Client: The target is a DUF7513 domain-containing protein, or possibly one domain of it: MSRFDKFFAGFSFRESTPDYEPGDVIEVMVTGTEGGDAVARIGDSMLRIEDAPADAVNTRVLVVVETWDEAGHRGTGTYRETVGKSAF

The starting nanobody is: EVQLVESGGGLVQPGGSLRLSCAASGRTLSTRSNAWYRQAPGKGRELVAGITGSGSTYYADSVKGRFTISRDNAKNTLYLQMNSLRPEDTAVYYCAASDYNIPGGLLPYPVLYDYWGQGTLVTVSS

In silico complex, binder last:
Amino acid sequence: MSRFDKFFAGFSFRESTPDYEPGDVIEVMVTGTEGGDAVARIGDSMLRIEDAPADAVNTRVLVVVETWDEAGHRGTGTYRETVGKSAF
Amino acid sequence: EVQLVESGGGLVQPGGSLRLSCAASGRTLSTRSNAWYRQAPGKGRELVAGITGSGSTYYADSVKGRFTISRDNAKNTLYLQMNSLRPEDTAVYYCAASDYNIPGGLLPYPVLYDYWGQGTLVTVSS
């Protein structure tokens, strides 16, 4: 496990399993689409984003979390705004 | 119906102080994110200060150290204490509230706020 607060020691078992709540606003990079919806990867989890623009892939977007299943490593959210491009 | 009503604006000399108030009805401010925005003539609205549901506060660089945002949960009222005012602070100041938990780094995005007041004019002039 981690011996340094937010770090990792040797191998990283990511505590990057996010635990969001409905109503949280997050900024994510859209990495692809699934079934017509944009999707983003956040740590070990996947977020399906409803109502994103058709050209959202490779953009950074603001999303309101609608549901989050920490144990299932999946969630859903609704697009609010595009704030950047993949220039990162 | 959610209403946000700002008050406390006016004419003040450079170096002076004002305290803006925003009384909310129809929604409890303390559970979500709130902010003060301002808009100078011919410019877009910009974040001045924000406060999250957890009580964390954020300030635009141009006002940091001079302005203080606070919230009185018992009165359901948001405040902005403005000290050491400058002519560049002249603007219409707007209270904004969101249905959502907006983290500090995202407070500058006006699209995330669902409710806006009508604004109160602050003029800083000799």
């Amino acid at each position: 496990m981690s011996r340094f607060d937010k770090f990792f020691a040797g191998f990283s078992f990511r505590e990057s399993t996010p635990d969001y709540e409905p109503g949280d606003v997050i900024e994510v990079m859209v990495t692809g689409t699934e079934g017509g919806d944009a999707v983003a990867r956040i740590g070990d989890s996947m977020l399906r984003i409803e109502d994103a623009p058709a050209d959202a892939v490779n953009t950074r977007v603001l999303v309101v979390v609608e549901t989050w299943d920490e144990a299932g490593h999946r969630g859903t959210g609704t697009y609010r705004e595009t704030v950047g491009k993949s220039a990162f | 119906e959610v209403q946000l009503v700002e008050s406390g604006g006016g004419l003040v000399q450079p170096g002076g102080s004002l305290r803006l108030s925003c009384a909310a009805s129809g929604r409890t401010l303390s559970t979500r994110s709130n902010a003060w925005y301002r808009q100078a003539p011919g410019k877009g609205r910009e974040l001045v200060a924000g406060i999250t549901g957890s009580g964390s506060t954020y300030y635009a660089d141009s006002v940091k150290g001079r302005f203080t945002i606070s919230r009185d949960n018992a009165k359901n009222t948001l405040y902005l204490q403005m000290n050491s005012l400058r002519p560049e602070d002249t603007a219409v100041y707007y209270c904004a509230a969101s249905d959502y938990n907006i983290p500090g780094g995202l407070l500058p995005y006006p699209v995330l706020y669902d409710y806006w007041g009508q604004g109160t004019l602050v003029t800083v002039s000799s």

How does it sit?

Consultant: The structures are modelled, so every effect on binding is a prediction, not a measurement. Numbering runs sequentially along each chain, without an antibody scheme.

The binder's CDR3 loop lies against the target's strands. Its Asn101 makes backbone-to-backbone hydrogen bonds with target Gly23 and Val25 and also bonds to Asp24. Binder Tyr100, Pro103, Leu106, Tyr109 and Leu112 cover a hydrophobic patch formed by target Val25, Ile26, Leu62, Val64 and Val83. Target Arg80 hydrogen-bonds to the backbone of binder Val111 and forms a salt bridge with binder Asp114.

Client: Would Ser33Ala/Gly105Asn/Tyr113Trp be a step backward for this binder?

Consultant: No, a predicted step forward, and this mutant becomes the parent. Position 33 in CDR1 and the two CDR3 positions make no steady target contact before or after, though binder Asn101 gains packing against target Gly23. No single mutation can take the credit.

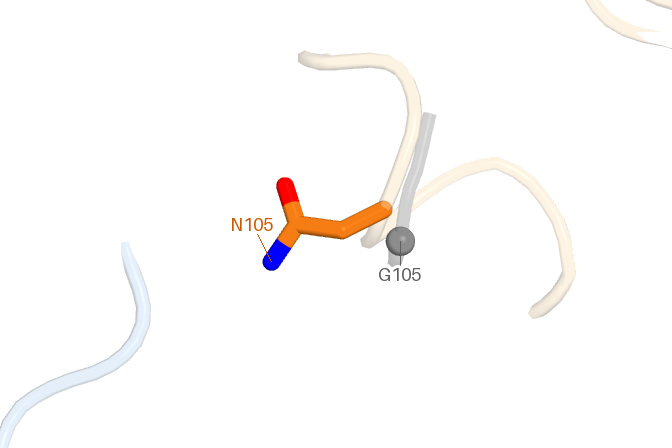
Gly105Asn is shown with the old side chain gray and the new orange; target residues, blue in close-ups, are too distant to appear here. The close-ups each come from a single predicted structure, whose polar contacts are dashed; the text goes by what most predictions agree on, which may be fewer bonds.

Client: Does binding get worse or better with Tyr109Ile/Val111Lys/Leu112Met?

Consultant: Far worse, the prediction says. In the parent, these CDR3 residues together touch target Val25, Leu62, Arg80, Glu81 and Val83. The mutant cannot be placed reliably, and the effects of its mutations cannot be separated.

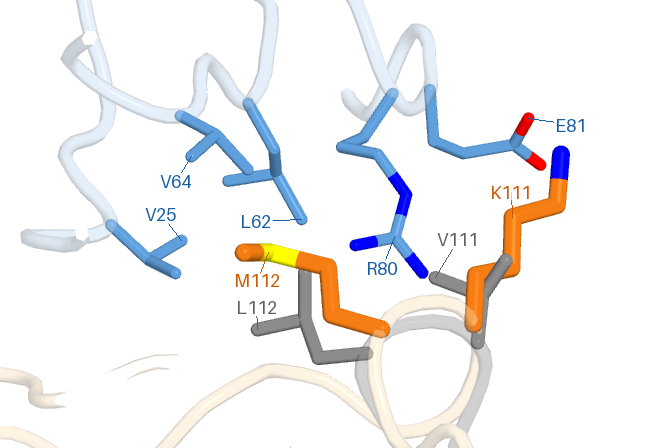
Leu112Met and Val111Lys are laid onto the parent's pose beside target Val25, Leu62, Val64, Arg80 and Glu81.

Client: In the model, does Asn101Asp tighten or loosen the complex?

Consultant: It loosens the modelled complex greatly. Asparagine bonds to target Gly23, Asp24 and Val25, whereas aspartate leaves the pose uncertain. A negative charge beside Asp24 plausibly causes repulsion.

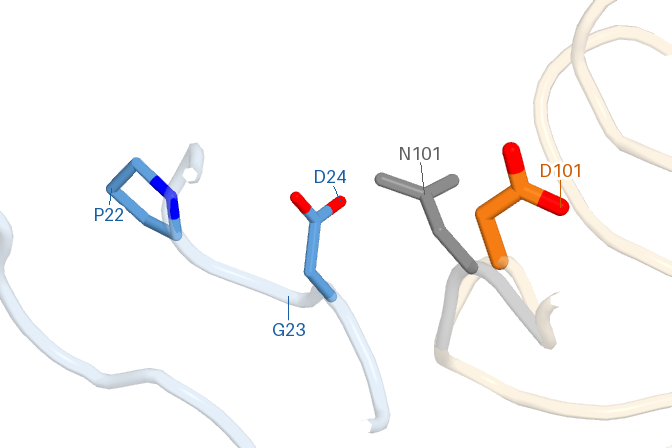
Asn101Asp is laid onto the parent's pose beside target Pro22, Gly23 and Asp24.

Client: Would Pro103Tyr be a step backward?

Consultant: Yes, predicted binding worsens. Proline rests on target Val25, while tyrosine instead lies against Asp24 and hydrogen-bonds to it. That bond apparently cannot replace the hydrophobic contact, or perhaps the stiffness proline gives CDR3.

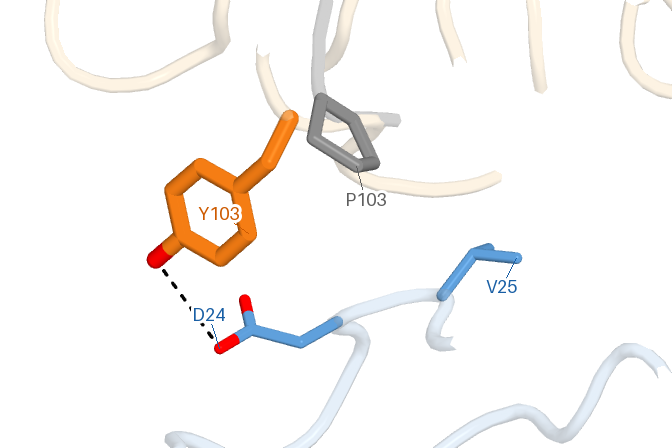
Pro103Tyr appears with target Asp24 and Val25.

Client: Is binding worse or better with Tyr100His?

Consultant: Most likely neither, by the prediction, so tyrosine stays. Histidine retains the contacts with target Gly23, Val25 and Val64 but loses Arg80. A smaller ring seems sufficient here.

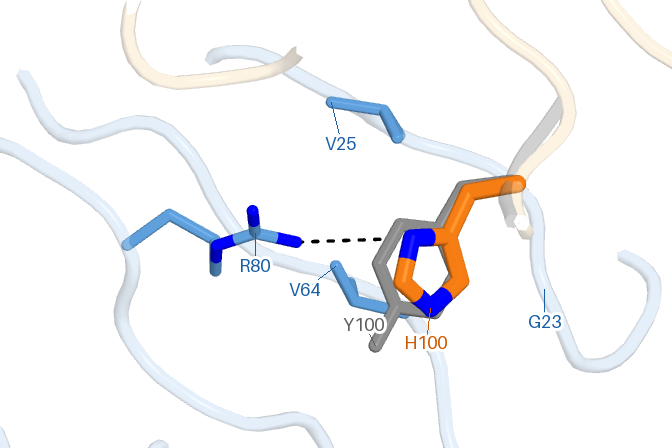
Tyr100His appears with target Gly23, Val25, Val64 and Arg80.

Client: Does Val111Tyr tighten or loosen the complex?

Consultant: It loosens the computed complex. Valine sits against target Glu81, its backbone bonded to Arg80. The large ring may not fit there, but without a dependable pose for the mutant, that is a guess.

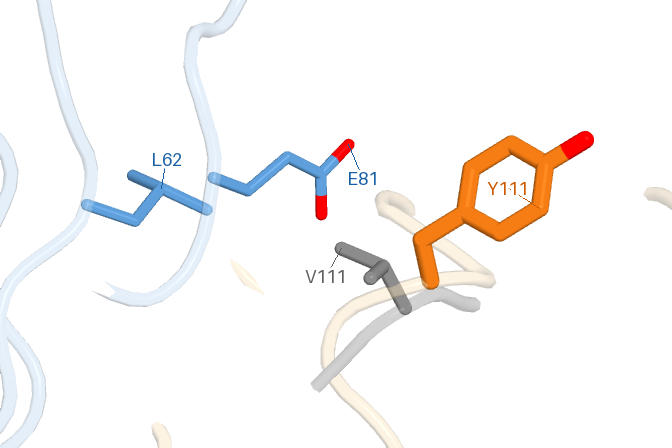
Val111Tyr appears with target Leu62 and Glu81.

Client: Would Gly53Arg set the binder back?

Consultant: No, it is a predicted advance and becomes the parent. This CDR2 glycine has no steady target contact, while arginine just grazes target Glu21, and binder Asn101 loses its packing against target Gly23. Charge attraction may help, though so faint a contact is thin evidence.

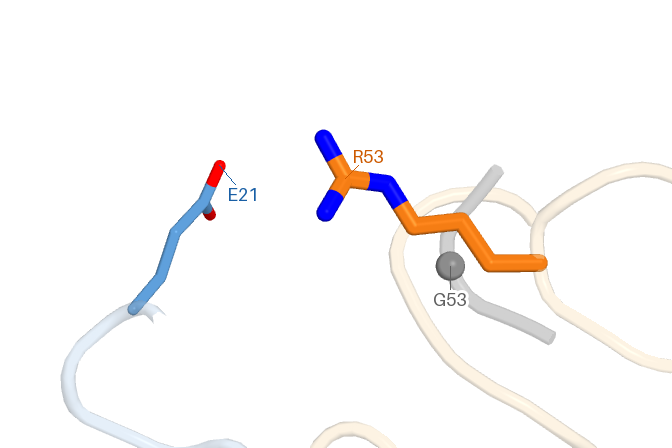
Gly53Arg appears with target Glu21.

Client: Can you tell me whether Asn34Val makes binding worse or better?

Consultant: Better, in the model, and it is carried forward. Neither residue at this CDR1 position steadily touches the target. Elsewhere, binder Tyr100 leaves target Gly23 and gains a hydrogen bond to Arg80, which loses its bonds to binder Val111 and Asp114. Valine might act indirectly, by changing how CDR3 is supported.

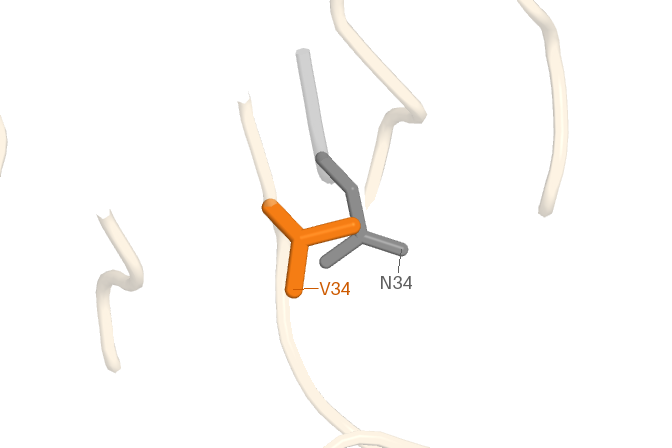
Asn34Val is shown with no target residue close enough to draw.

Client: Does Thr28Pro/Arg32Gly/Asp99Leu tighten or loosen the complex?

Consultant: It loosens the predicted complex sharply. Positions 28 and 32 in CDR1 and 99 in CDR3 lack steady target contacts before and after. Target Arg80 trades its hydrogen bond with binder Tyr100 for the Asp114 salt bridge, and Tyr100 returns to target Gly23. These shifts hardly explain so large a loss.

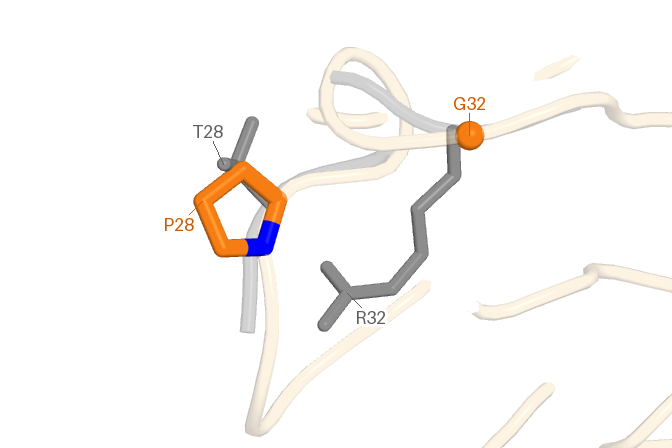
Thr28Pro and Arg32Gly are shown with the parent laid onto the new pose and no target residue nearby.

Client: Would Asn101Tyr be a step backward?

Consultant: Yes, computed binding weakens. Tyrosine keeps the backbone bonds to target Gly23 and Val25 and leans on Gly23 and Asp24, but the hydrogen bond to Asp24 disappears. This suggests that the small amide contributes something backbone pairing cannot.

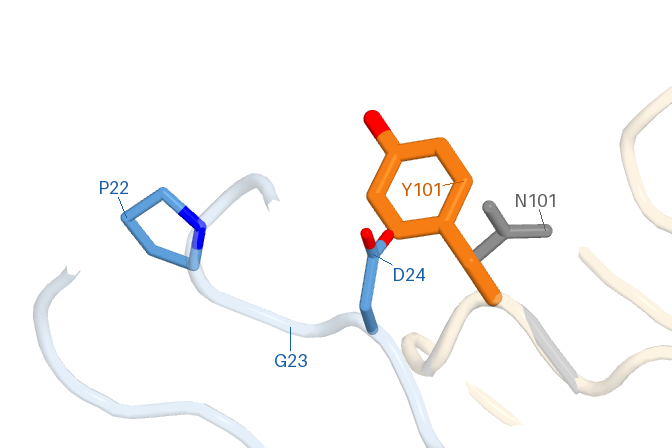
Asn101Tyr appears with target Pro22, Gly23 and Asp24.

Client: Does binding get worse or better with Tyr109Leu?

Consultant: Much worse is the expectation. Tyrosine spans target Leu62 and Val83, while leucine yields no trustworthy pose. Being hydrophobic is apparently not enough.

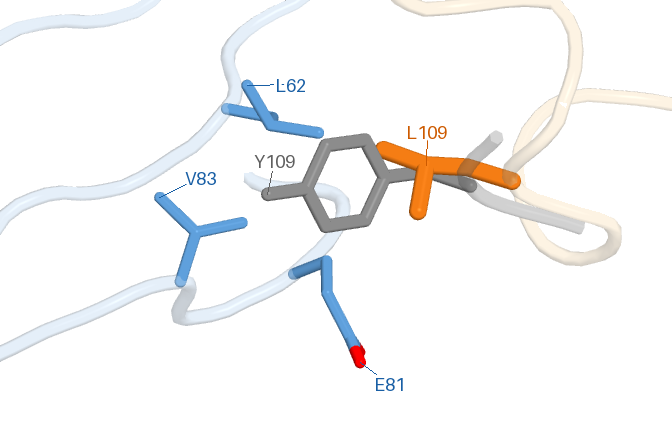
Tyr109Leu appears with target Leu62, Glu81 and Val83.

Client: Does Tyr109Ile alone tighten or loosen the complex?

Consultant: It loosens the modelled complex severely. Isoleucine touches target Leu62 but misses Val83, and binder Leu106 loses target Ile26. Both aliphatic replacements probably lack the ring's reach and broad face. This mutation could also account for the loss with Tyr109Ile/Val111Lys/Leu112Met, though its partners may contribute.

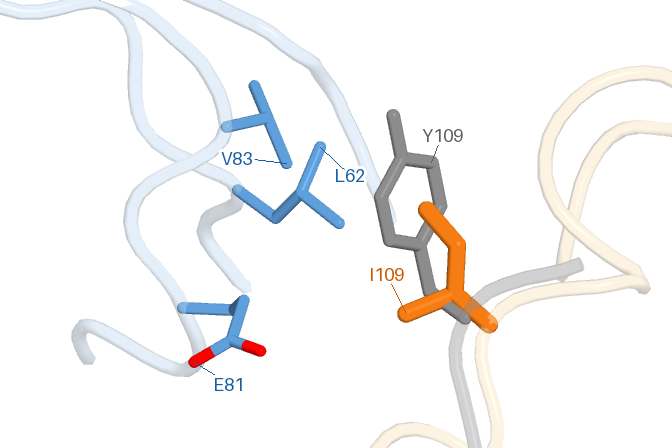
Tyr109Ile appears with target Leu62, Glu81 and Val83.

Client: Would Val111His set the binder back?

Consultant: Yes, predicted binding worsens. In the current parent, valine nestles against target Arg80 and Glu81. Histidine keeps only Glu81, although binder Asp114 regains its salt bridge to Arg80. As with tyrosine, a ring seems less suitable than a compact, branched side chain.

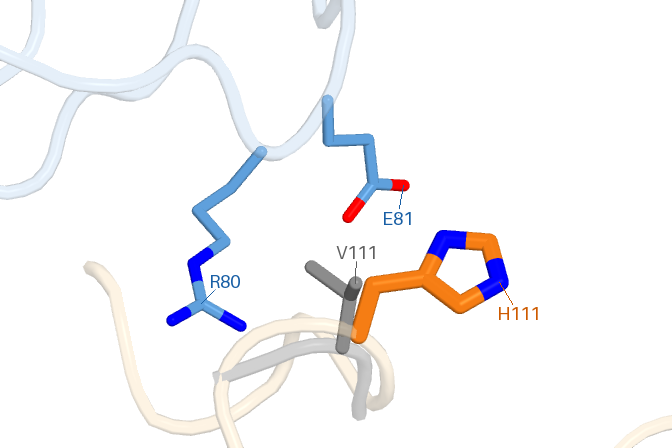
Val111His appears with target Arg80 and Glu81.

Client: Is binding worse or better with Arg32Gly by itself?

Consultant: Far worse, by the prediction, so it may suffice to explain the loss with Thr28Pro/Arg32Gly/Asp99Leu. The contacts give no reason: neither residue steadily touches the target, and target Arg80 even regains its bonds to binder Val111 and Asp114. Glycine might make CDR1 too flexible or remove internal support.

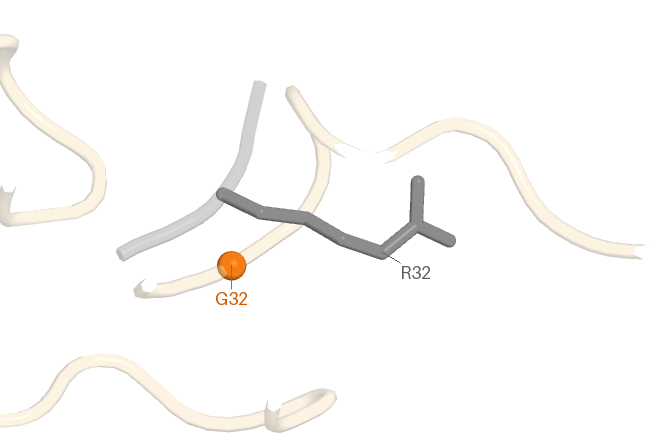
Arg32Gly is shown with no target residue in range.

Client: Does Pro108Arg tighten or loosen the complex?

Consultant: It tightens the computed complex, and this mutant becomes the parent. Neither residue at this CDR3 position holds a steady target contact, so the interface leaves the gain unexplained.

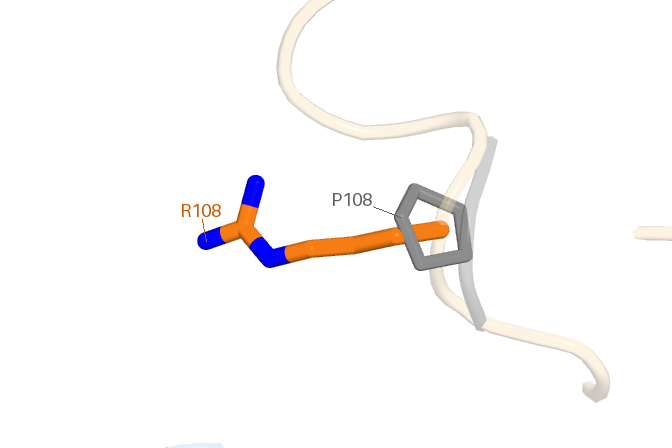
Pro108Arg is shown with no target residue nearby.

Client: Would Gly104Ala be a step backward?

Consultant: No, the prediction is more like standing still, and the parent stays. Neither residue engages the target steadily, and this part of CDR3 seems to have room for a methyl group.

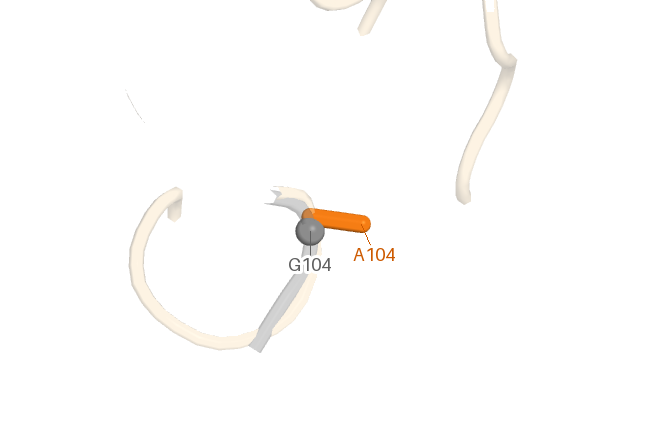
Gly104Ala is shown with no target residue close enough to draw.

Client: Does binding get worse or better with Thr31Leu?

Consultant: Most likely neither, in the model, so threonine stays. This CDR1 position has no lasting target contact with either side chain, which may explain its tolerance.

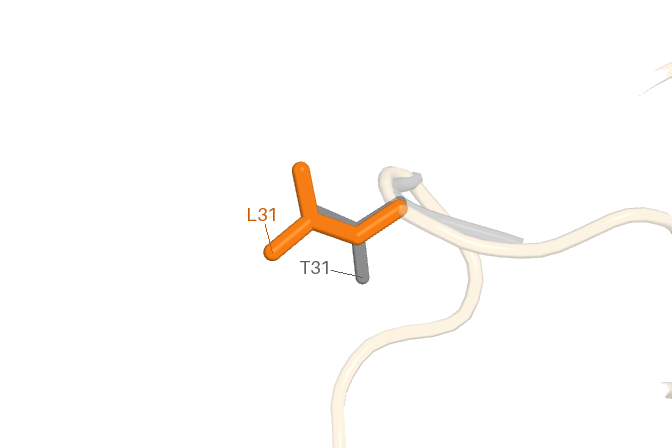
Thr31Leu is shown with no target residue in range.

Client: Which design comes out best overall?

Consultant: The one carrying Ser33Ala/Asn34Val/Gly53Arg/Gly105Asn/Pro108Arg/Tyr113Trp: EVQLVESGGGLVQPGGSLRLSCAASGRTLSTRAVAWYRQAPGKGRELVAGITRSGSTYYADSVKGRFTISRDNAKNTLYLQMNSLRPEDTAVYYCAASDYNIPGNLLRYPVLWDYWGQGTLVTVSS

It is predicted to bind far better than the start, with a confidently modelled interface.

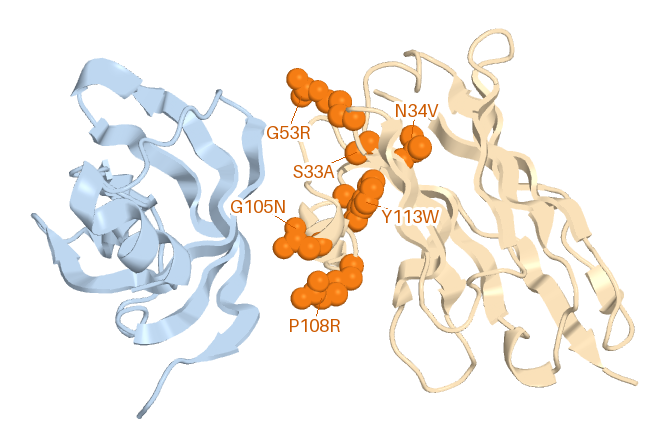
The final complex shows the target pale blue, the binder pale orange and the side chains that differ from the start as orange spheres.

Client: What does this target want from a binder?

Consultant: The predictions favor a CDR3 that pairs with the target's backbone at Gly23 and Val25 and covers the neighboring hydrophobic patch. Binder position 101 does best with a small neutral amide that bonds to target Asp24. Position 109 favors an aromatic ring spanning target Leu62 and Val83, position 103 a proline against target Val25, and position 111 a compact valine beside target Glu81. Position 100 accepts tyrosine or histidine. Binder Leu106 and Leu112 add hydrophobic cover, though neither is varied alone.

The predictions argue against acid or bulk at binder position 101, tyrosine at 103, aliphatic replacements at 109, rings at 111 and glycine at 32. The predicted gains all come from positions with little or no target contact, which favors preserving the contact core and varying its surroundings, while remembering from binder Arg32 that a residue can matter without steadily touching the target.